Interviewer: What surface does the binder cover?

Designer: A mostly helical face of a Herbaspirillum tail fiber assembly protein, along with the loops beside it. The binder is a nanobody. All structures and binding effects here come from computation, not from experiment.

Interviewer: The target sequence is MQTFAIIEKDMVVNIVLSDDTEQLARGLAQGQRAEGLPTDSSVAIGDRYAKGKFISCDRSPAPLALDMEQVLARNKVTYTGLMTIAGMAIEPLKDAAELGQATAEELSALAAWRQYRIDLSRVNLSADPVEWPAEPSATP

The starting nanobody is QVQLVESGGGLVQVGGSLRLSCVVSGSISRIIETGWYRQAPGKRREMVADITILGITFYAGSVKGRFTISRDNAKKTSYLQMNNVKPEDTGVYYCRLVGNHEYWGQGTQVTVSS

Co-folded model of the target and the binder:
């Protein structure tokens, strides 16, 4: 499998995967051409192709059409899921700590999960993407 | 390093079906959200479908009932099944993955012809 840029009028109009260059060539519309890309290429649709070189377009964050009601709804569902997971991880560790039965590893995990839950409570749910805190390691 | 690669785009007739795939390569911790976005010519990129960590799905109103997002966590692959496609579905489709970081694929073109 190799990645190809599909080019029309000096513009990258598609990025495709193919392992059959003859099939790819047969699928091109009139005026299109394919150029192979390295596996780590940053070439994207909207870039220009001129004189054998790809020229990046500005892909700064602005092009999303934000439906803020939908963004907030999705983020609230995700938030609730993450808070539930954190609570389920915390409660047995908290019980062990309160009963004096927690191992050192369990105490360390409890502190990490509590910090994670605090960080979750402070995220901006109106952002896209939300900056979700990193989950603690699942095991010590 | 993490890479997202979309596949399955191409030309499809009105009323037809197409299945897009997005394969994640590299090491990633926990996938919080997986989504598909599209950008039509001259328009901004918009959300088409999203699936959250607990498996709850969200769809743009324009695709609800026609498109289905799914994922196979074992294969690190996301799918967008596009049924009964319409001309307004034409655009570049990007997969998006949110974990500890946000990741985007480079896009795959879908063109709906009459």
């Amino acid at each position: 499998m190799q990645t190809f840029a599909i080019i029309e009028k000096d513009m990258v109009v598609n990025i495709v995967l193919s392992d059959d260059t003859e099939q790819l060539a047969r699928g091109l519309a009139q005026g299109q051409r394919a150029e192979g890309l390295p596996t780590d290429s940053s070439v994207a649709i909207g870039d220009r192709y001129a004189k054998g070189k790809f020229i990046s377009c500005d892909r700064s964050p602005a092009p999303l059409a934000l439906d803020m009601e939908q963004v907030l709804a999705r983020n609230k569902v995700t938030y609730t899921g993450l808070m539930t997971i954190a609570g389920m991880a915390i409660e047995p560790l908290k019980d062990a700590a309160e009963l004096g039965q927690a191992t050192a590893e369990e105490l360390s995990a409890l502190a990490a999960w509590r910090q994670y839950r605090i960080d979750l409570s402070r995220v901006n749910l109106s952002a896209d993407p939300v900056e979700w805190p990193a989950e603690p390691s699942a095991t010590p | 390093q993490v890479q997202l690669v979309e596949s399955g785009g191409g030309l499809v007739q009105v009323g037809g079906s197409l299945r897009l795939s997005c394969v994640v390569s590299g090491s990633i911790s926990r996938i919080i959200e997986t989504g598909w976005y599209r950008q039509a010519p001259g328009k901004r990129r918009e959300m088409v479908a999203d699936i959250t960590i607990l498996g709850i799905t969200f769809y743009a109103g324009s695709v609800k009932g026609r498109f289905t997002i799914s994922r196979d966590n074992a294969k690190k692959t996301s799918y967008l099944q596009m049924n009964n496609v319409k001309p307004e579905d034409t655009g570049v489709y990007y997969c998006r993955l949110v974990g500890n970081h946000e990741y985007w694929g480079q896009g795959t073109q879908v063109t709906v012809s009459s």

Both are numbered sequentially, without an antibody scheme. How do they meet?

Designer: The binder's CDR2 lies along the target helix from Q70 to I85, CDR1 reaches R74, W132 and E135, and CDR3 meets D128 and P129. The framework holds the target loop from P63 to A65. Each variant is compared with the parent, the best design so far. Edits always refer to the binder.

Interviewer: What happens with I32F, E33R and L54P?

Designer: I32 rests against the target's L82 and W132, E33 forms a salt bridge with R74 and a hydrogen bond to T78, and L54 covers G81. Predicted affinity falls sharply, and no reliable pose emerges. An arginine facing R74 probably brings repulsion, and proline may distort CDR2, but the effects cannot be separated.

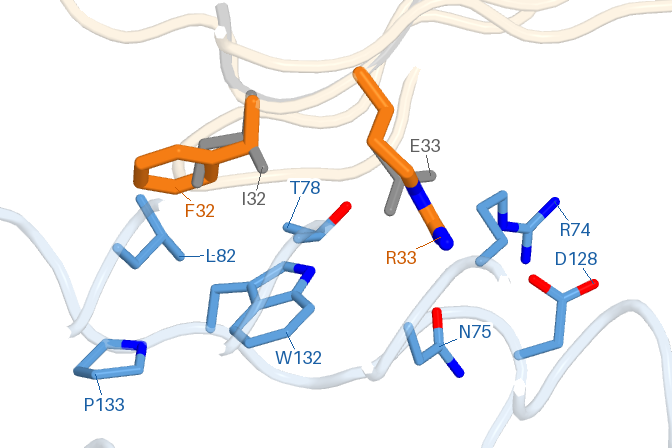
E33R and I32F near the target's R74, T78 and W132, with old side chains gray, new ones orange and target residues blue. Throughout, dashed lines are the polar contacts of just the one model drawn; the text follows the consensus of the predictions, so the two can differ.

Interviewer: And I32L, F58Y and R96L?

Designer: I32 touches the target's L82 and W132, F58 lies across A73, R74 and V77, and R96 pairs with D128 while sitting near the like charge of R74. The variant ranks lower. Its placement is uncertain, so losing the D128 pairing is only one possible cause.

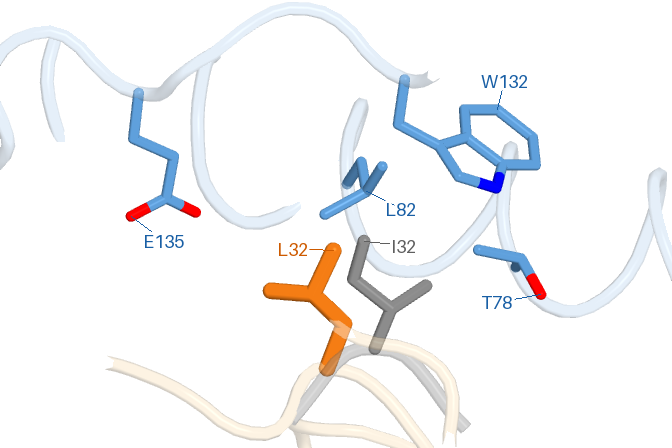
I32L beside the target's T78, L82, W132 and E135.

Interviewer: What about R30K, L54I and F58Y?

Designer: R30 makes a salt bridge with the target's E135, while L54 and F58 lie on the helix at G81 and around V77. These edits are expected to reduce affinity, and the pose is unresolved. All are chemically conservative, which suggests that at least one position is sensitive to exact shape.

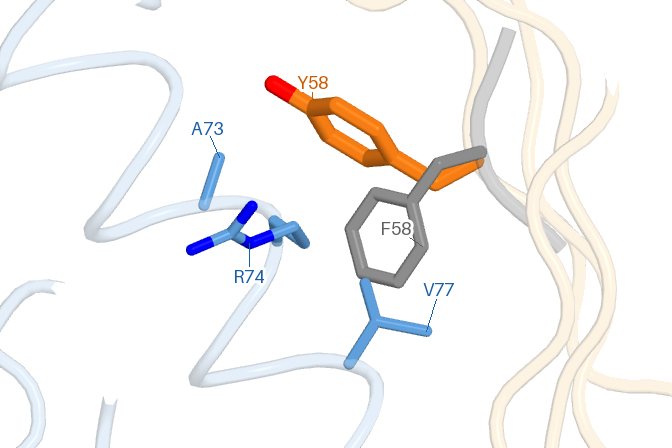
F58Y with the target's A73, R74 and V77.

Interviewer: What does G99T do?

Designer: G99, in CDR3, has no consistent contact with the target. The edit is favored by the calculation, and this variant becomes the parent. The pose shifts, and T99 just grazes the target's W132. So light a touch explains little; replacing a flexible glycine with a branched residue may steady the loop.

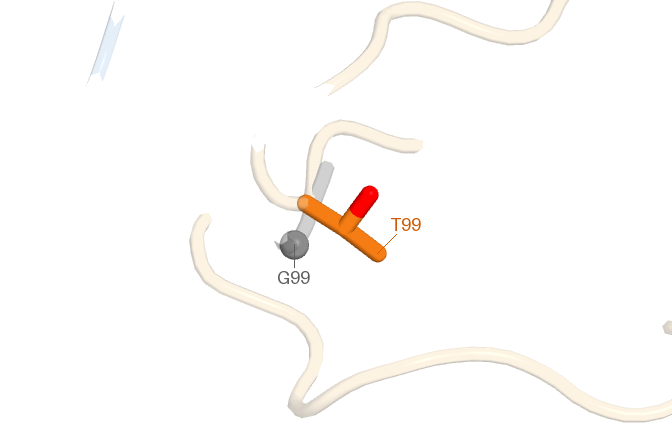
G99T, with no target residue near enough to be drawn.

Interviewer: How do L54M, I56D and R96S fare?

Designer: L54 sits on the target's G81, I56 on V77, and R96 near R74. The variant ranks far lower and has no dependable pose. A charged aspartate beside nonpolar V77 could be costly, though the other edits may contribute.

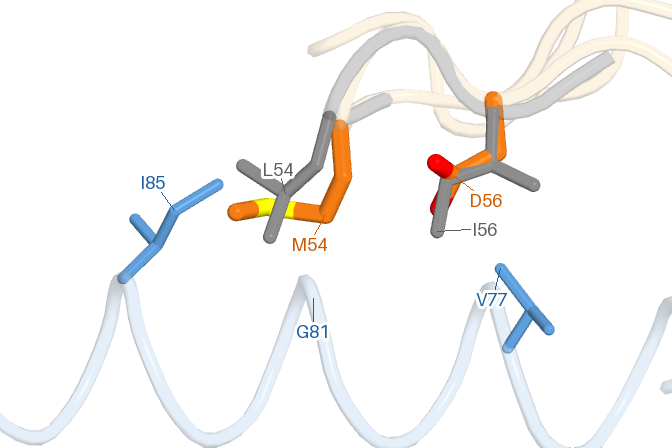
L54M and I56D near the target's V77, G81 and I85.

Interviewer: And I53Y, Y59Q and N100I?

Designer: I53 contacts the target's G81 and I85, Y59 brushes Q70, and N100 meets A134. This combination is predicted to impair binding severely. With no trustworthy placement, I can only suggest that tyrosine is too bulky for a position so close to the helix.

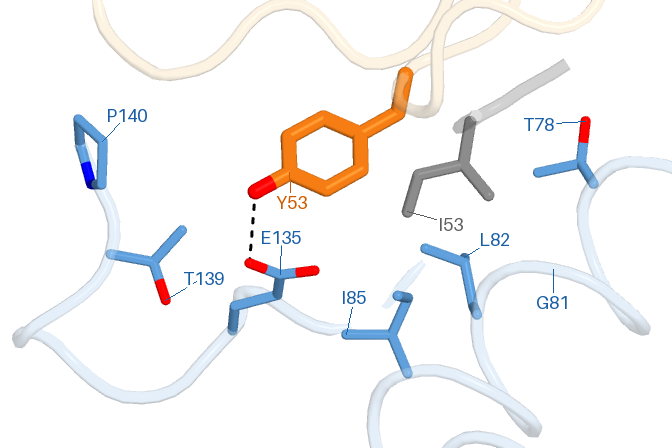
I53Y with the target's T78, G81, L82 and I85.

Interviewer: What about F58I alone?

Designer: The F58 ring spans the target's A73, R74 and V77. Predicted affinity falls. I58 keeps only V77, the pose moves, and the binder's E33 loses its salt bridge to R74. New contacts, such as binder Y37 with target L66, do not compensate. The flat ring probably covers the helix and the stem of R74 in a way a branched chain cannot.

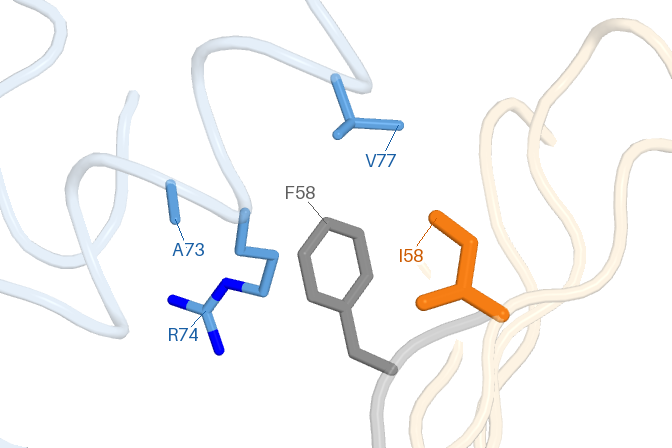
F58I against the target's A73, R74 and V77.

Interviewer: What comes of R30V, L54W and F58L?

Designer: R30 pairs with the target's E135, L54 covers G81, and F58 spans A73, R74 and V77. The calculation strongly disfavors the variant and cannot place it reliably. Losing the ring at 58 again is a plausible cause, as are the missing charge at 30 and the added bulk at 54.

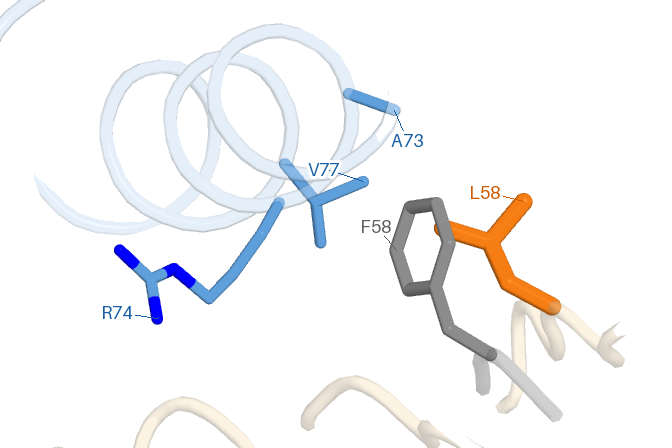
F58L beside the target's A73, R74 and V77.

Interviewer: And I32R, D50N and N100R?

Designer: In the parent, I32 touches the target's T78, L82 and W132, D50 has a salt bridge to R74, and N100 meets A134. Predicted affinity is about unchanged, so the parent stays. R32 keeps those neighbors and adds a hydrogen bond to the P133 backbone, and R100 still reaches A134. N50 touches R74 without the salt bridge, and the binder's E33 and Y37 lose their hydrogen bonds to T78 and R74. Gains and losses may cancel.

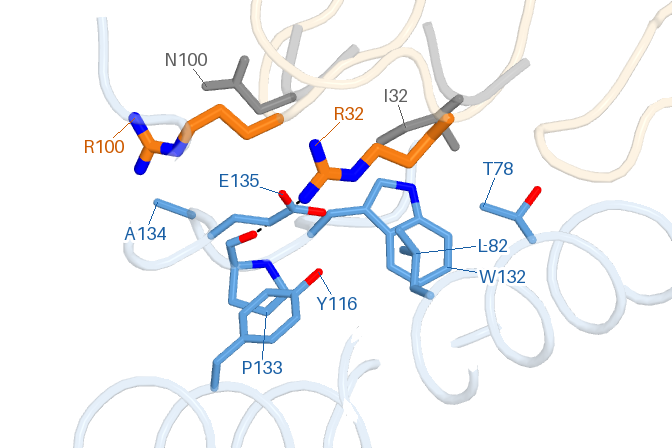
I32R and N100R near the target's L82, W132, P133 and A134.

Interviewer: What about Y59S, H101D and E102L?

Designer: Y59 skims the target's Q70, H101 has no steady partner, and E102 lies against P129. Together they are expected to enhance affinity, and all are carried forward. S59 hydrogen-bonds to Q70 through its backbone, D101 stays clear of the target, and L102 keeps P129, while binder E33 loses its bond to T78. Leucine plausibly suits a proline ring better than glutamate does, especially next to acidic D128, but no edit is isolated.

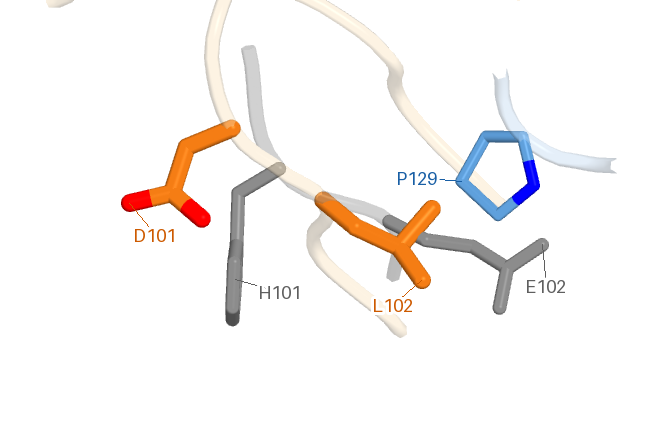
E102L and H101D, with the target's P129.

Interviewer: How about I53K, I56F and F58Y?

Designer: I53 meets the target's G81 and I85, I56 touches V77, and F58 covers A73, R74 and V77. Predicted affinity drops steeply. In a shifted pose, K53 leaves the target, F56 moves to G81 and I85, and Y58 loses V77. The binder's R30 also loses its salt bridge to E135. Extra bulk and charge probably fit this close-lying stretch of helix poorly.

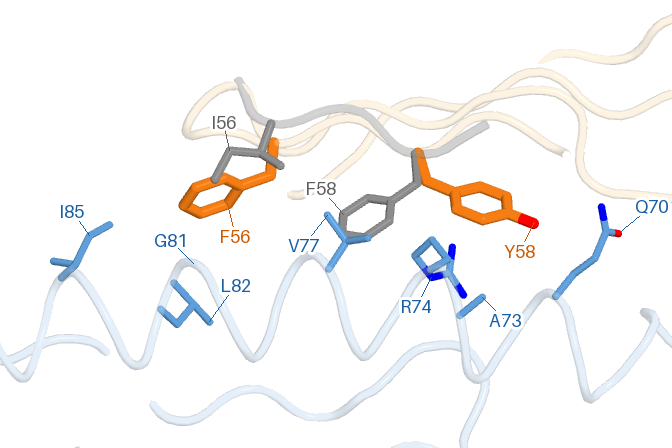
F58Y and I56F along the target helix at R74, V77, G81 and I85.

Interviewer: And R30Y, I56T and L102Y?

Designer: R30 touches the target's I85 and pairs with E135, I56 meets V77, and L102 meets P129. This variant is disfavored by the calculation. T56 and Y102 keep their partners, and binder E33 regains its bond to T78. Y30 still touches E135 but loses I85 and the salt bridge, which is the likeliest cost.

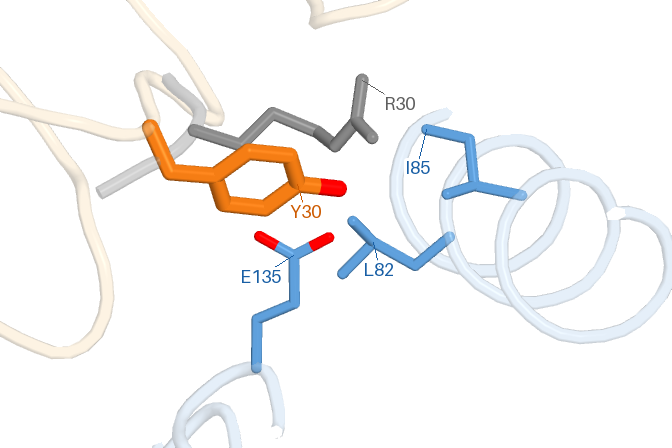
R30Y near the target's L82, I85 and E135.

Interviewer: What do I28V, T52V and I53V do?

Designer: I28 makes no lasting contact, T52 rests on the target's V77, and I53 on G81 and I85. The set is predicted to improve binding and becomes the parent. V28 remains off the target, V52 now lies against R74, and V53 settles among T78, G81 and L82. Compact nonpolar side chains may seat CDR2 more snugly, although the credit belongs to the group.

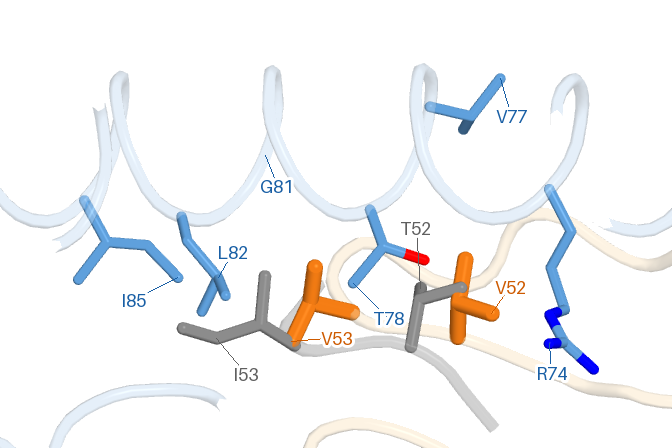
I53V and T52V with the target's R74, V77, T78, G81 and L82.

Interviewer: And N100S?

Designer: N100 lies against the target's A134. The ranking is essentially level, and the edit is not kept. S100 holds the same contact, and the binder's Q106 picks up target I15. The asparagine's amide seems to add little here.

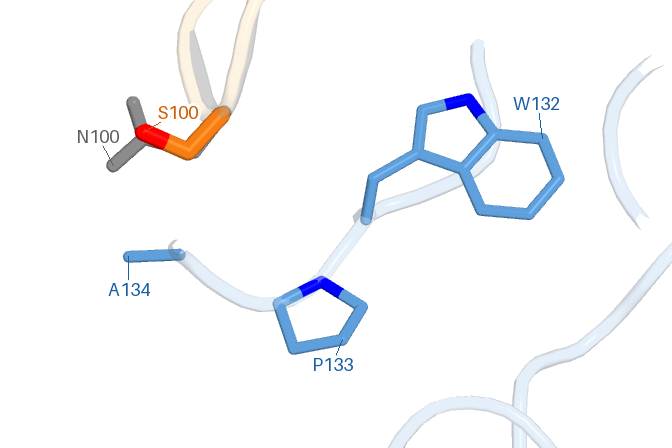
N100S beside the target's W132, P133 and A134.

Interviewer: What about E33M, D50Q and I56M?

Designer: E33 and D50 both form salt bridges with the target's R74, and I56 touches V77. They are expected to reduce affinity greatly, and no clear pose is found. Removing both acids leaves R74 without a countercharge from them, which probably matters, though M56 may contribute.

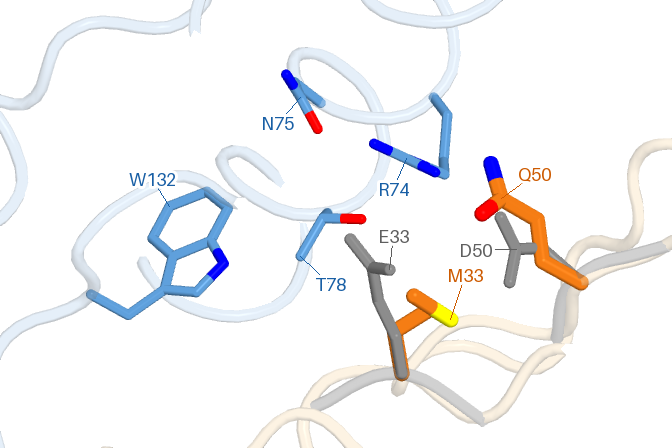
E33M and D50Q near the target's R74, N75 and T78.

Interviewer: And R30I, D50I and V98I?

Designer: R30 pairs with the target's E135 and touches I85, D50 pairs with R74, and V98 contacts P129. The variant ranks much lower. The pose shifts: I30 touches I85, W113 and E135, with a backbone hydrogen bond to E135, I50 still meets R74, and I98 loses P129. Both edited salt bridges vanish, along with the bonds from binder E33 and Y37 to R74. Nonpolar contact seems a poor replacement for these charge pairs.

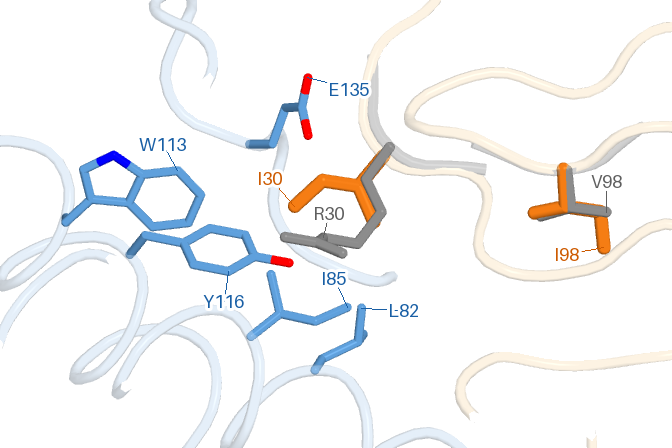
R30I and V98I, with the target's I85, W113 and E135.

Interviewer: What does I56A do?

Designer: I56 leans on the target's V77. Predicted affinity rises, and the edit is kept. A56 only grazes V77, while the binder's E33 recovers its hydrogen bond to T78 and V53 loses touch with that residue. The contacts do not fully explain this; trimming the side chain may let neighboring residues settle better.

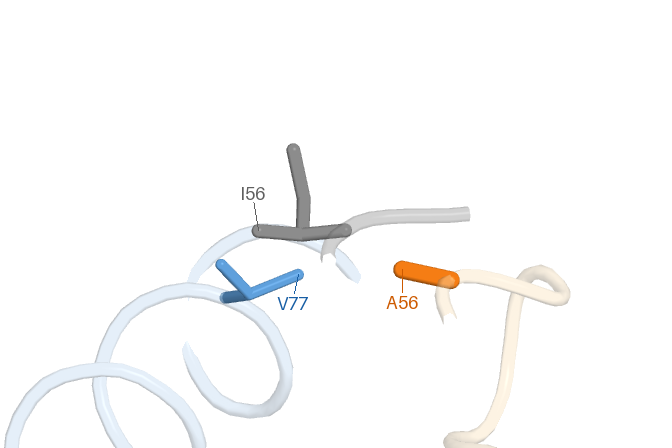
I56A beside the target's V77.

Interviewer: And I32Y, E33T and L102F?

Designer: I32 touches the target's L82 and W132, E33 bonds with R74 and T78, and L102 meets P129. The calculation shows no real preference, so the parent stands. Y32 keeps its neighbors and adds hydrogen bonds to Y116 and the P133 backbone, and F102 keeps P129. T33 touches T78 without the salt bridge, and binder Y37 loses R74 and L64. The new bonds may offset these losses, with D50 still available to R74.

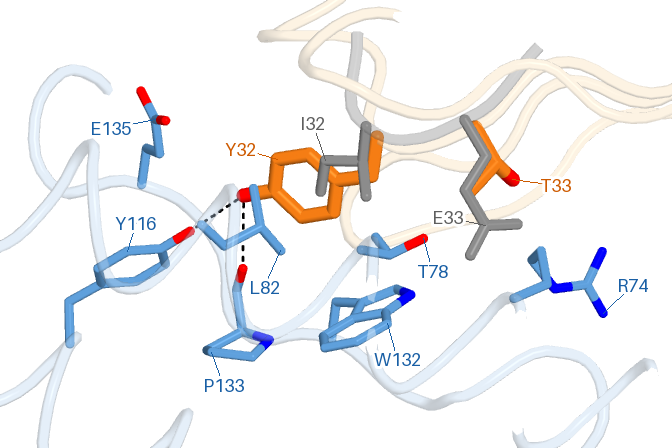
I32Y and E33T near the target's R74, T78, Y116, W132 and P133.

Interviewer: Which design ranks highest overall?

Designer: The one carrying I28V, T52V, I53V, I56A, Y59S, G99T, H101D and E102L. It ranks far above the start, with a confidently predicted interface.

Its sequence is QVQLVESGGGLVQVGGSLRLSCVVSGSVSRIIETGWYRQAPGKRREMVADIVVLGATFSAGSVKGRFTISRDNAKKTSYLQMNNVKPEDTGVYYCRLVTNDLYWGQGTQVTVSS

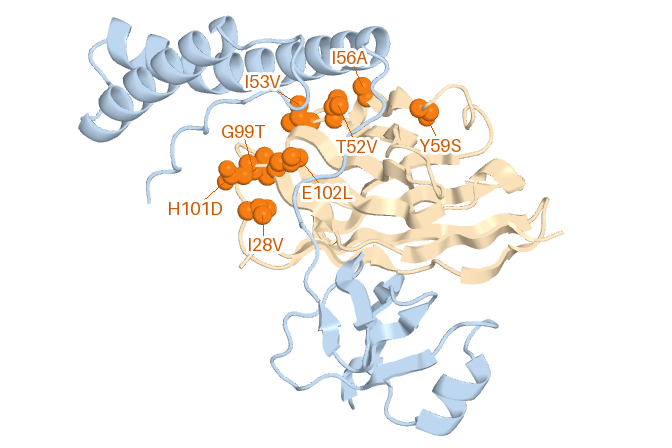
The final complex, with the target pale blue, the binder pale orange and side chains that differ from the start as orange spheres.

Interviewer: So what does this target want from a binder?

Designer: The predictions favor charge partners for the target's R74 and E135: binder E33 and D50 for the first, and R30 for the second. Variants lacking one acid can hold level when position 32 adds hydrogen bonds, but the one lacking both ranks far lower. R96, paired with target D128, is also retained.

Along the helix, they favor phenylalanine at binder position 58, compact valines at 52 and 53, leucine at 54 and a small alanine at 56. Position 32 covers target L82 and W132 and can accommodate arginine or tyrosine. In CDR3, threonine is preferred to glycine at 99, a nonpolar residue at 102 suits target P129, and 100 is fairly tolerant. The binder's Y37, R44, R45 and W104 hold the target loop around L64.

The calculation disfavors variants that replace the ring at 58, remove R30, or put bulk or charge at 53 and 56. Most of that evidence comes from combined edits, so the firmest predicted lessons are to keep F58, put threonine at 99 and keep 56 small.